# Changes to a nanobody directed at an HK97 gp10 family phage protein

The target was an HK97 gp10 family phage protein.

Target sequence: MIKVEKTADTLFRGIDNMMAGAKEDYIKMSTVGGKELSGYSKEQVDGWDDKIKVKAGQKYIKIVHDTGVFAFVNIHDNAKFKKGDIFKAAGYNKPALNSARGNVLEGNYYIQWQGPLYMDSQRRLRG

Starting nanobody, numbered sequentially along the chain: EVQLVESGGGLVQPGGSLTLSCAASGFTIRYYSMAWYRQAPGKKRELVAGIGSSRSTKYMDSVKGRFTISRDNAKNSVYLQMNSLRAEDTAVYYCATAYNYDVPLSPSDYQLWGQGTLVTVSS

Predicted complex (target, then binder):
Amino acid sequence: MIKVEKTADTLFRGIDNMMAGAKEDYIKMSTVGGKELSGYSKEQVDGWDDKIKVKAGQKYIKIVHDTGVFAFVNIHDNAKFKKGDIFKAAGYNKPALNSARGNVLEGNYYIQWQGPLYMDSQRRLRG
Amino acid sequence: EVQLVESGGGLVQPGGSLTLSCAASGFTIRYYSMAWYRQAPGKKRELVAGIGSSRSTKYMDSVKGRFTISRDNAKNSVYLQMNSLRAEDTAVYYCATAYNYDVPLSPSDYQLWGQGTLVTVSS
């Protein structure tokens, strides 16, 4: 996993920071033990950004990597959540609204190449 | 700063050509659709051309065959090649982007706009 420390003043930059963290995590995991990127893992890194698709609805920006939902990002403040809050998927078109897993504007959250951490892990690592 | 900056506007004769450029800074354009809109005095802002993150394109009917939109993700830029220019192409041209990999048709679906570049087609 990678800690995304950078803050952002827009959702554009915040999403860039999150997805860069996800790519970095994939590279870190693929090179464990000093292994070089090769074969399949090199192809995945080389094509990483081309597999990312962003789609905004009324409330959330859905981020898809390849064929799976990577995360949802909250567009506007509401009673429970803030603009930039990161959610896991509960379904292809449905965020898991039990808690935010970080905020792309605030930074200082952990990300994995598959998506945001589970709530208990994210809370524990943030302290 | 997150911004889009258009350039390449100017005065050109009917039948002439012009290339508009849009440089993005503060974010990468590769995940997002990009579009050119134009607005003439007293008229609504209208979609001229759009290009999705997968390079699918849309054009308004009056510019098909004359205008070509393209993107260069490595240079974080979008271009509009305008050929066979006509007086009715006179407008301020705006670059825009949306949180969407595909091209939205409504101006209200675009979250970031440039300040525009003036194209005047006149004898």

All structures and outcomes described here were computational predictions, not measurements.

## Y101->D

What Y101->D produced was weaker predicted binding. In CDR3, the tyrosine had rested against target K53 and K55. Aspartate kept the backbone hydrogen bond to target V54 and, along with binder D102, formed a salt bridge to K55. These charge pairs apparently did not make up for losing the K53 contact and the backbone bond between binder Y99 and target A56.

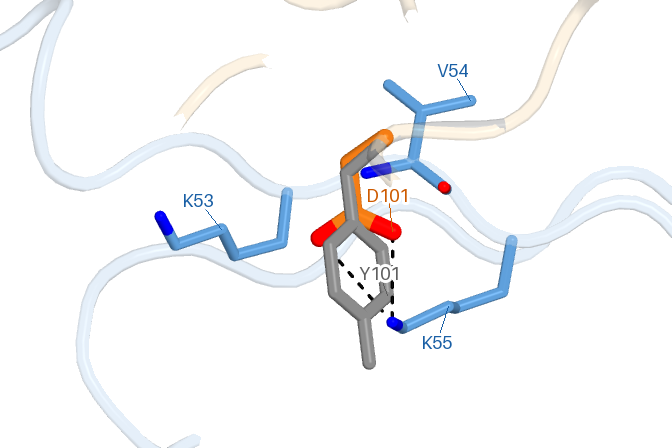
Y101->D beside target K53, V54 and K55, with the old side chain gray, the new one orange and target residues blue. Here and below, any dashes link polar atoms that lie close in one sampled model; the text follows the consensus of the predictions, so the two can differ.

## G26->S and Y32->F

When G26->S and Y32->F were introduced into CDR1, modelled binding loosened. Position 26 still only grazed target R13, and phenylalanine retained the tyrosine's contacts with target F12 and V54. Binder Y99 gained packing against target A56, while binder T28 lost its backbone hydrogen bond to target D16. Neither change could be blamed alone.

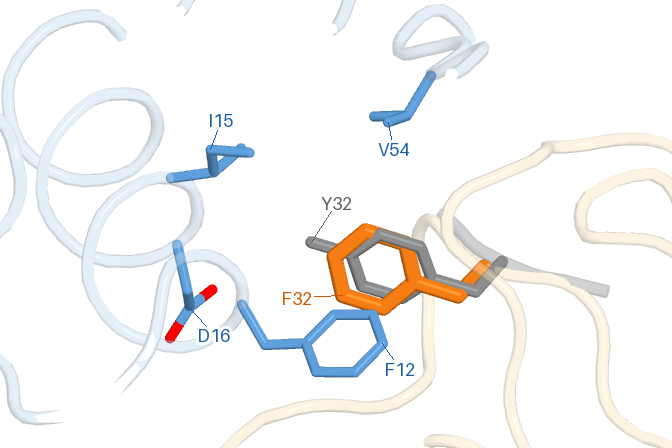
Y32->F with target F12, I15, D16 and V54.

## F27->V

For the binder in complex with the target, F27->V was predicted to reduce affinity. The smaller CDR1 residue still met target F12, but binder Y31 exchanged its contacts with target M19 and D49 for contacts with V54, and binder N100 reached target K55. A large ring at position 27 may have helped hold the loop in place.

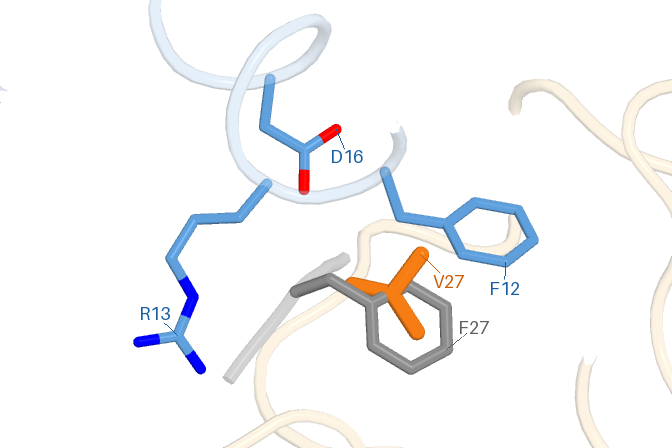
F27->V with target F12, R13 and D16.

## Q111->L

As a result of Q111->L, predicted affinity fell. This CDR3 glutamine had lain against target F12, whereas leucine, although more hydrophobic, found no stable contact. A new salt bridge between binder D102 and target K55 seemingly failed to compensate.

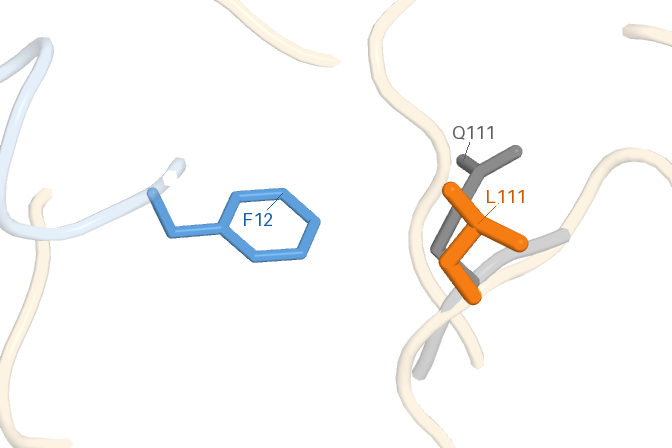
Q111->L with target F12.

## Y99->R

Y99->R was expected to leave the binder holding the target far less tightly. The CDR3 tyrosine had nestled against target L11, F12 and I61 and paired its backbone with target A56. The candidate could not be placed reliably on the target, so its contacts were unknown, but a charged side chain was probably ill suited to this hydrophobic patch.

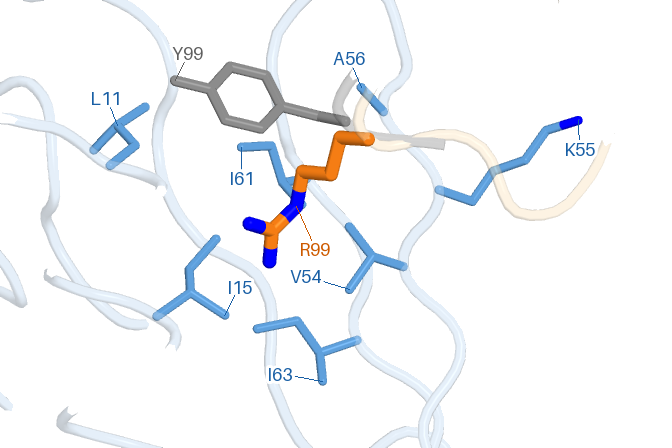
Y99->R laid onto the parent's pose, with target L11, I15, V54, K55, A56, I61 and I63.

## R30->Y and L112->H

Together, R30->Y and L112->H produced weaker computed binding. In CDR1, tyrosine still touched target D49 but could not replace the arginine's salt bridge. In CDR3, histidine preserved the leucine's contact with target F12, which binder V2 now also reached. The lost charge pair was a plausible cause, though it was not isolated.

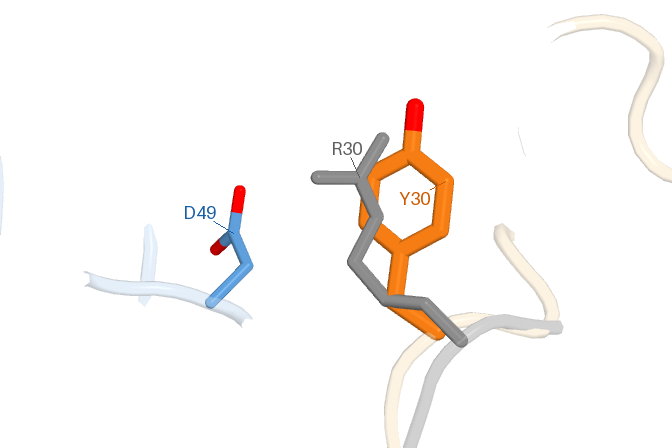
R30->Y with target D49.

## R30->G and T97->A

On introducing R30->G and T97->A, we saw looser predicted binding. Glycine gave up the packing and salt bridge with target D49 and merely brushed target I52, and binder Y31 lost its hydrogen bond to D49. Alanine in CDR3 met target F12 as threonine had. This again suggested that D49 favored a positive partner, although the second change may have contributed.

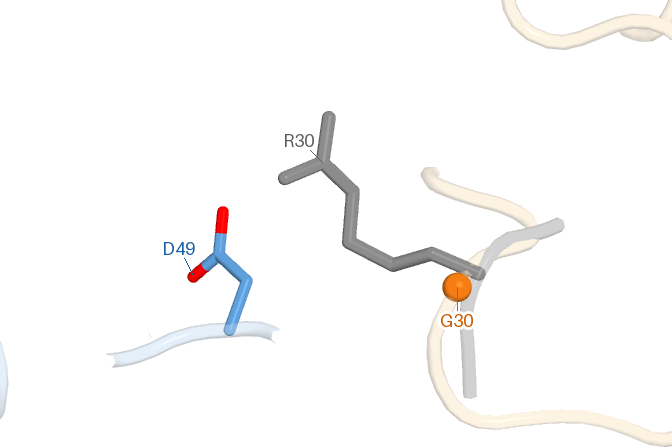
R30->G with target D49.

## F27->W

In the modelled complex, F27->W was an affinity-enhancing change. Both rings lay against target F12, and no new partner appeared. The broader indole may have covered F12 or supported CDR1 more fully, consistent with the poorer result for the small valine. This candidate became the parent sequence.

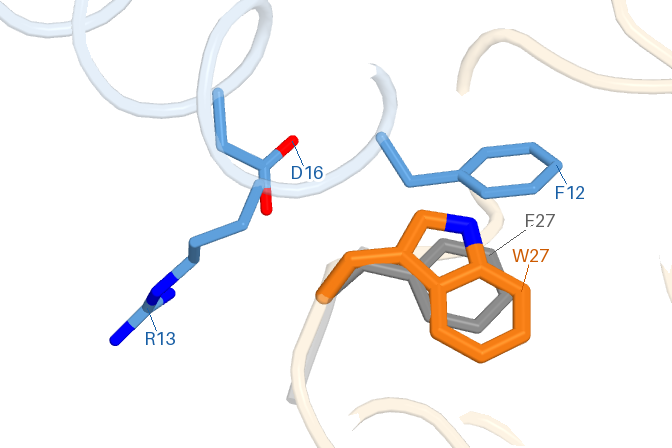
F27->W with target F12, R13 and D16.

## W27->F and L105->Y

Through W27->F and L105->Y, computed affinity declined. Position 27 remained against target F12, while CDR3 position 105 made no lasting target contact as either residue. Since the two rings had already been compared alone, the return to phenylalanine was the likelier cause. The parent sequence kept W27.

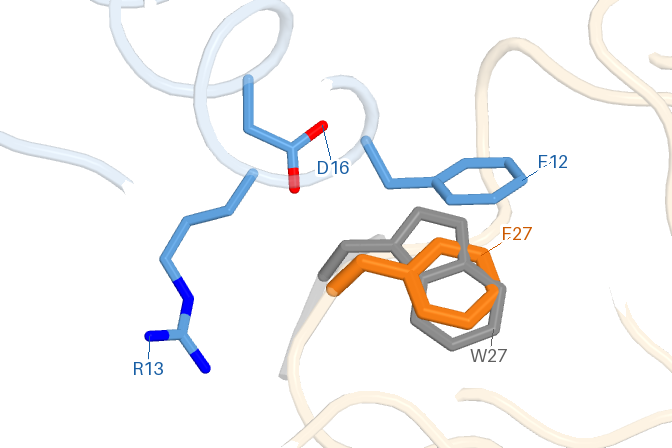
W27->F with target F12, R13 and D16.

## A98->S

By prediction, A98->S left the binder attached about as tightly. Neither residue at this CDR3 position engaged the target steadily. Binder N100 gained a hydrogen bond to the backbone of target A56 as binder Y99 lost its own, and binder L112 left target F12. These shifts may have offset one another, and the change was not kept.

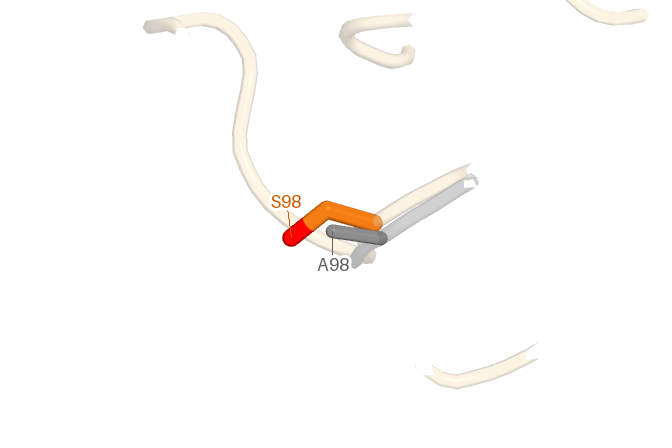
A98->S, with no target residue near enough to be drawn.

## G26->Q

What G26->Q yielded was essentially unaltered predicted binding. Like glycine, glutamine only skimmed target R13, so the longer polar side chain in CDR1 appeared to add little. Glycine was retained.

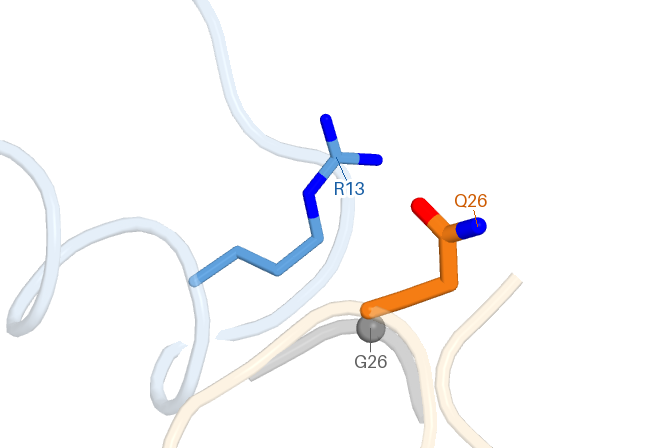
G26->Q with target R13.

## Y101->S

With Y101->S introduced, modelled binding tightened. Serine preserved the packing against target K53 and the backbone pairing with target V54, and added a hydrogen bond to the V54 backbone. Binder S54, in CDR2, also gained a hydrogen bond to K53, although binder L112 lost contact with target F12.

A small, neutral hydroxyl side chain seemed to suit this strand edge better than either bulky tyrosine or charged aspartate. The change joined W27 in the parent sequence.

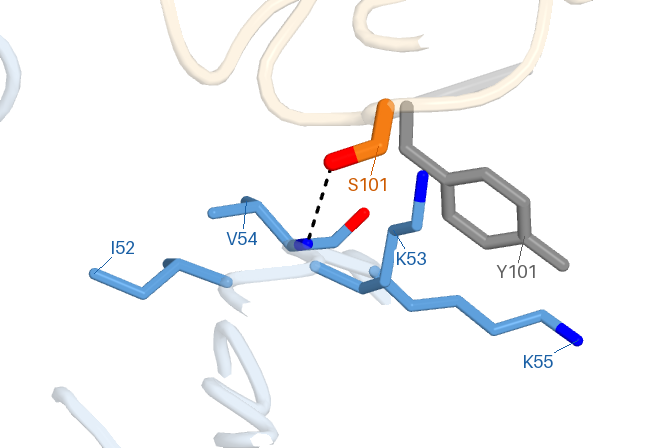
Y101->S with target I52, K53, V54 and K55.

## T28->S and R30->K

For the bound nanobody, T28->S with R30->K was predicted to enhance affinity. Serine kept the backbone hydrogen bond to target D16 but shed the threonine's packing there, while lysine maintained the arginine's packing and salt bridge with target D49. The contacts did not explain the gain, and neither CDR1 change could be credited separately. Both entered the parent sequence.

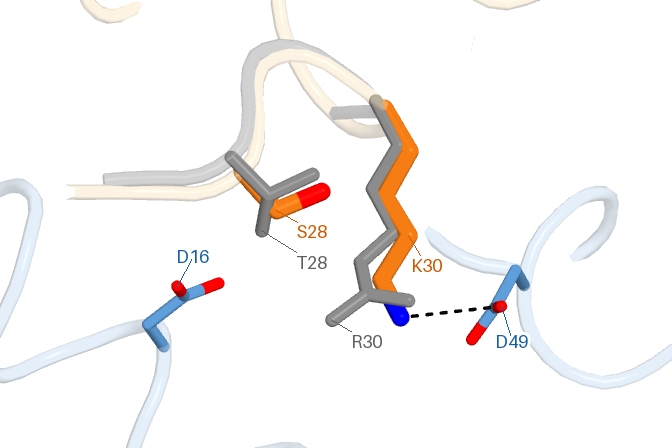
T28->S and R30->K with target D16 and D49.

## A98->S

When A98->S was made in this parent sequence, predicted affinity was neither appreciably gained nor lost. Alanine and serine alike made only glancing contact with target F12, and the added hydroxyl found no partner on the target. Alanine stayed.

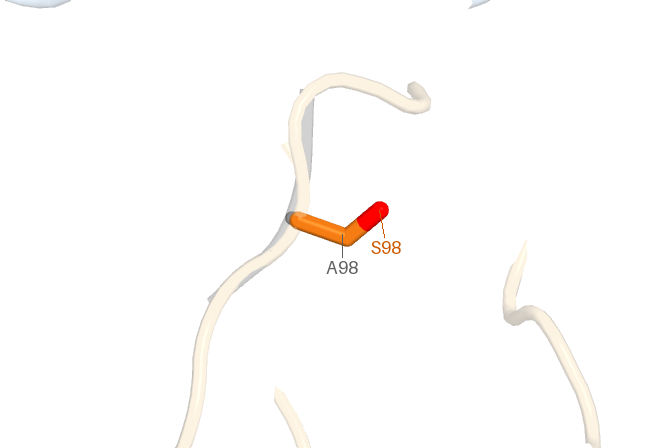
A98->S, with no target residue within drawing distance.

## S33->A

S33->A was expected to leave the binder holding the target about as tightly. This CDR1 position had no persistent target contact before or after, which suggested that its hydroxyl mattered little to the interface. The change was not adopted.

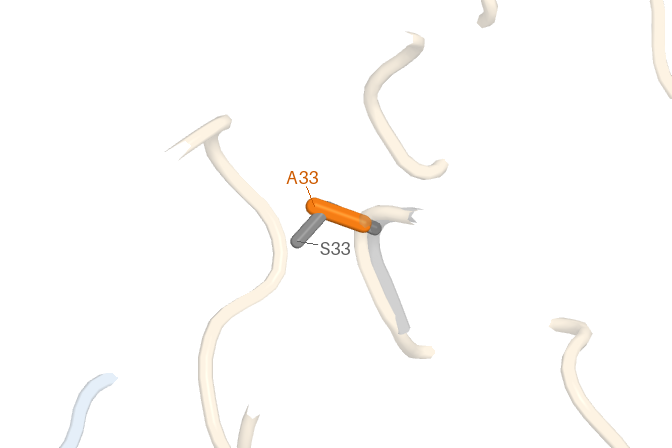
S33->A, with no target residue close enough to show.

## Y99->F

What Y99->F gave was much the same computed binding. Phenylalanine preserved the contacts with target L11, F12 and I61 and the backbone bond to target A56, and additionally touched target I15. Set beside the arginine result, this implied that the ring mattered more than its hydroxyl. Tyrosine was retained.

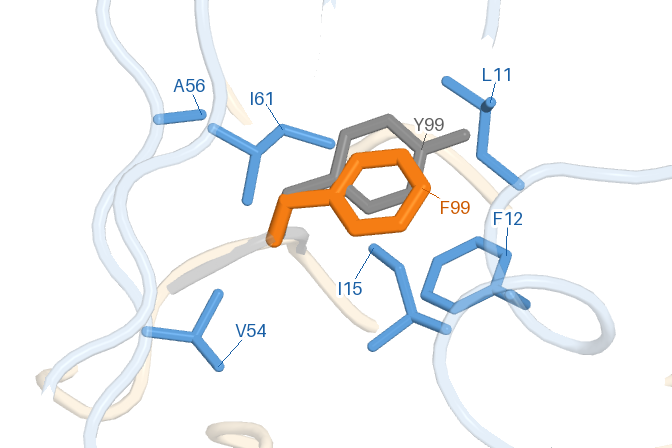
Y99->F with target L11, F12, I15, V54, A56 and I61.

## The resulting design and the target's preferences

The best design combined F27->W, T28->S, R30->K and Y101->S. It was predicted to bind far better than the starting nanobody, and its interface was modelled with confidence.

Final sequence: EVQLVESGGGLVQPGGSLTLSCAASGWSIKYYSMAWYRQAPGKKRELVAGIGSSRSTKYMDSVKGRFTISRDNAKNSVYLQMNSLRAEDTAVYYCATAYNSDVPLSPSDYQLWGQGTLVTVSS

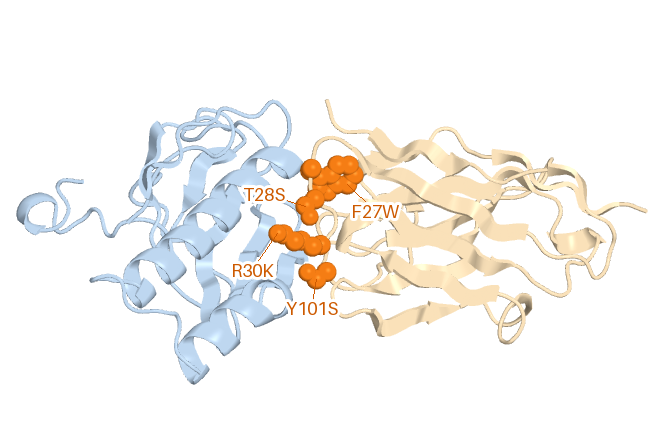
The final complex, with the target pale blue, the binder pale orange and side chains that differ from the start as orange spheres.

The predictions favored a binder that surrounded F12 on the target's helix, here with V2, W27, Y32, T97, Y99 and Q111. Binder position 27 did best with a large aromatic side chain, and position 99 accepted either tyrosine or phenylalanine against the target's hydrophobic patch. Binder Y31 extended the packing to target M19 and I52 and hydrogen-bonded to target D49.

Around this core, the favored contacts were largely polar. CDR3 paired its backbone with target V54 and A56, with serine the best residue tried at position 101, while binder S53 and S54 hydrogen-bonded to target K53. The preferred CDR1 combined serine at 28, near target D16, with a positive lysine at 30, facing target D49.

The predictions disfavored arginine at binder position 99 most strongly, and also valine at 27, aspartate at 101 and leucine at 111. Removing the charge at 30 and combining G26->S with Y32->F fared worse too, though these results came only from paired changes. New salt bridges to target K55 were not enough to improve candidates that had lost other contacts.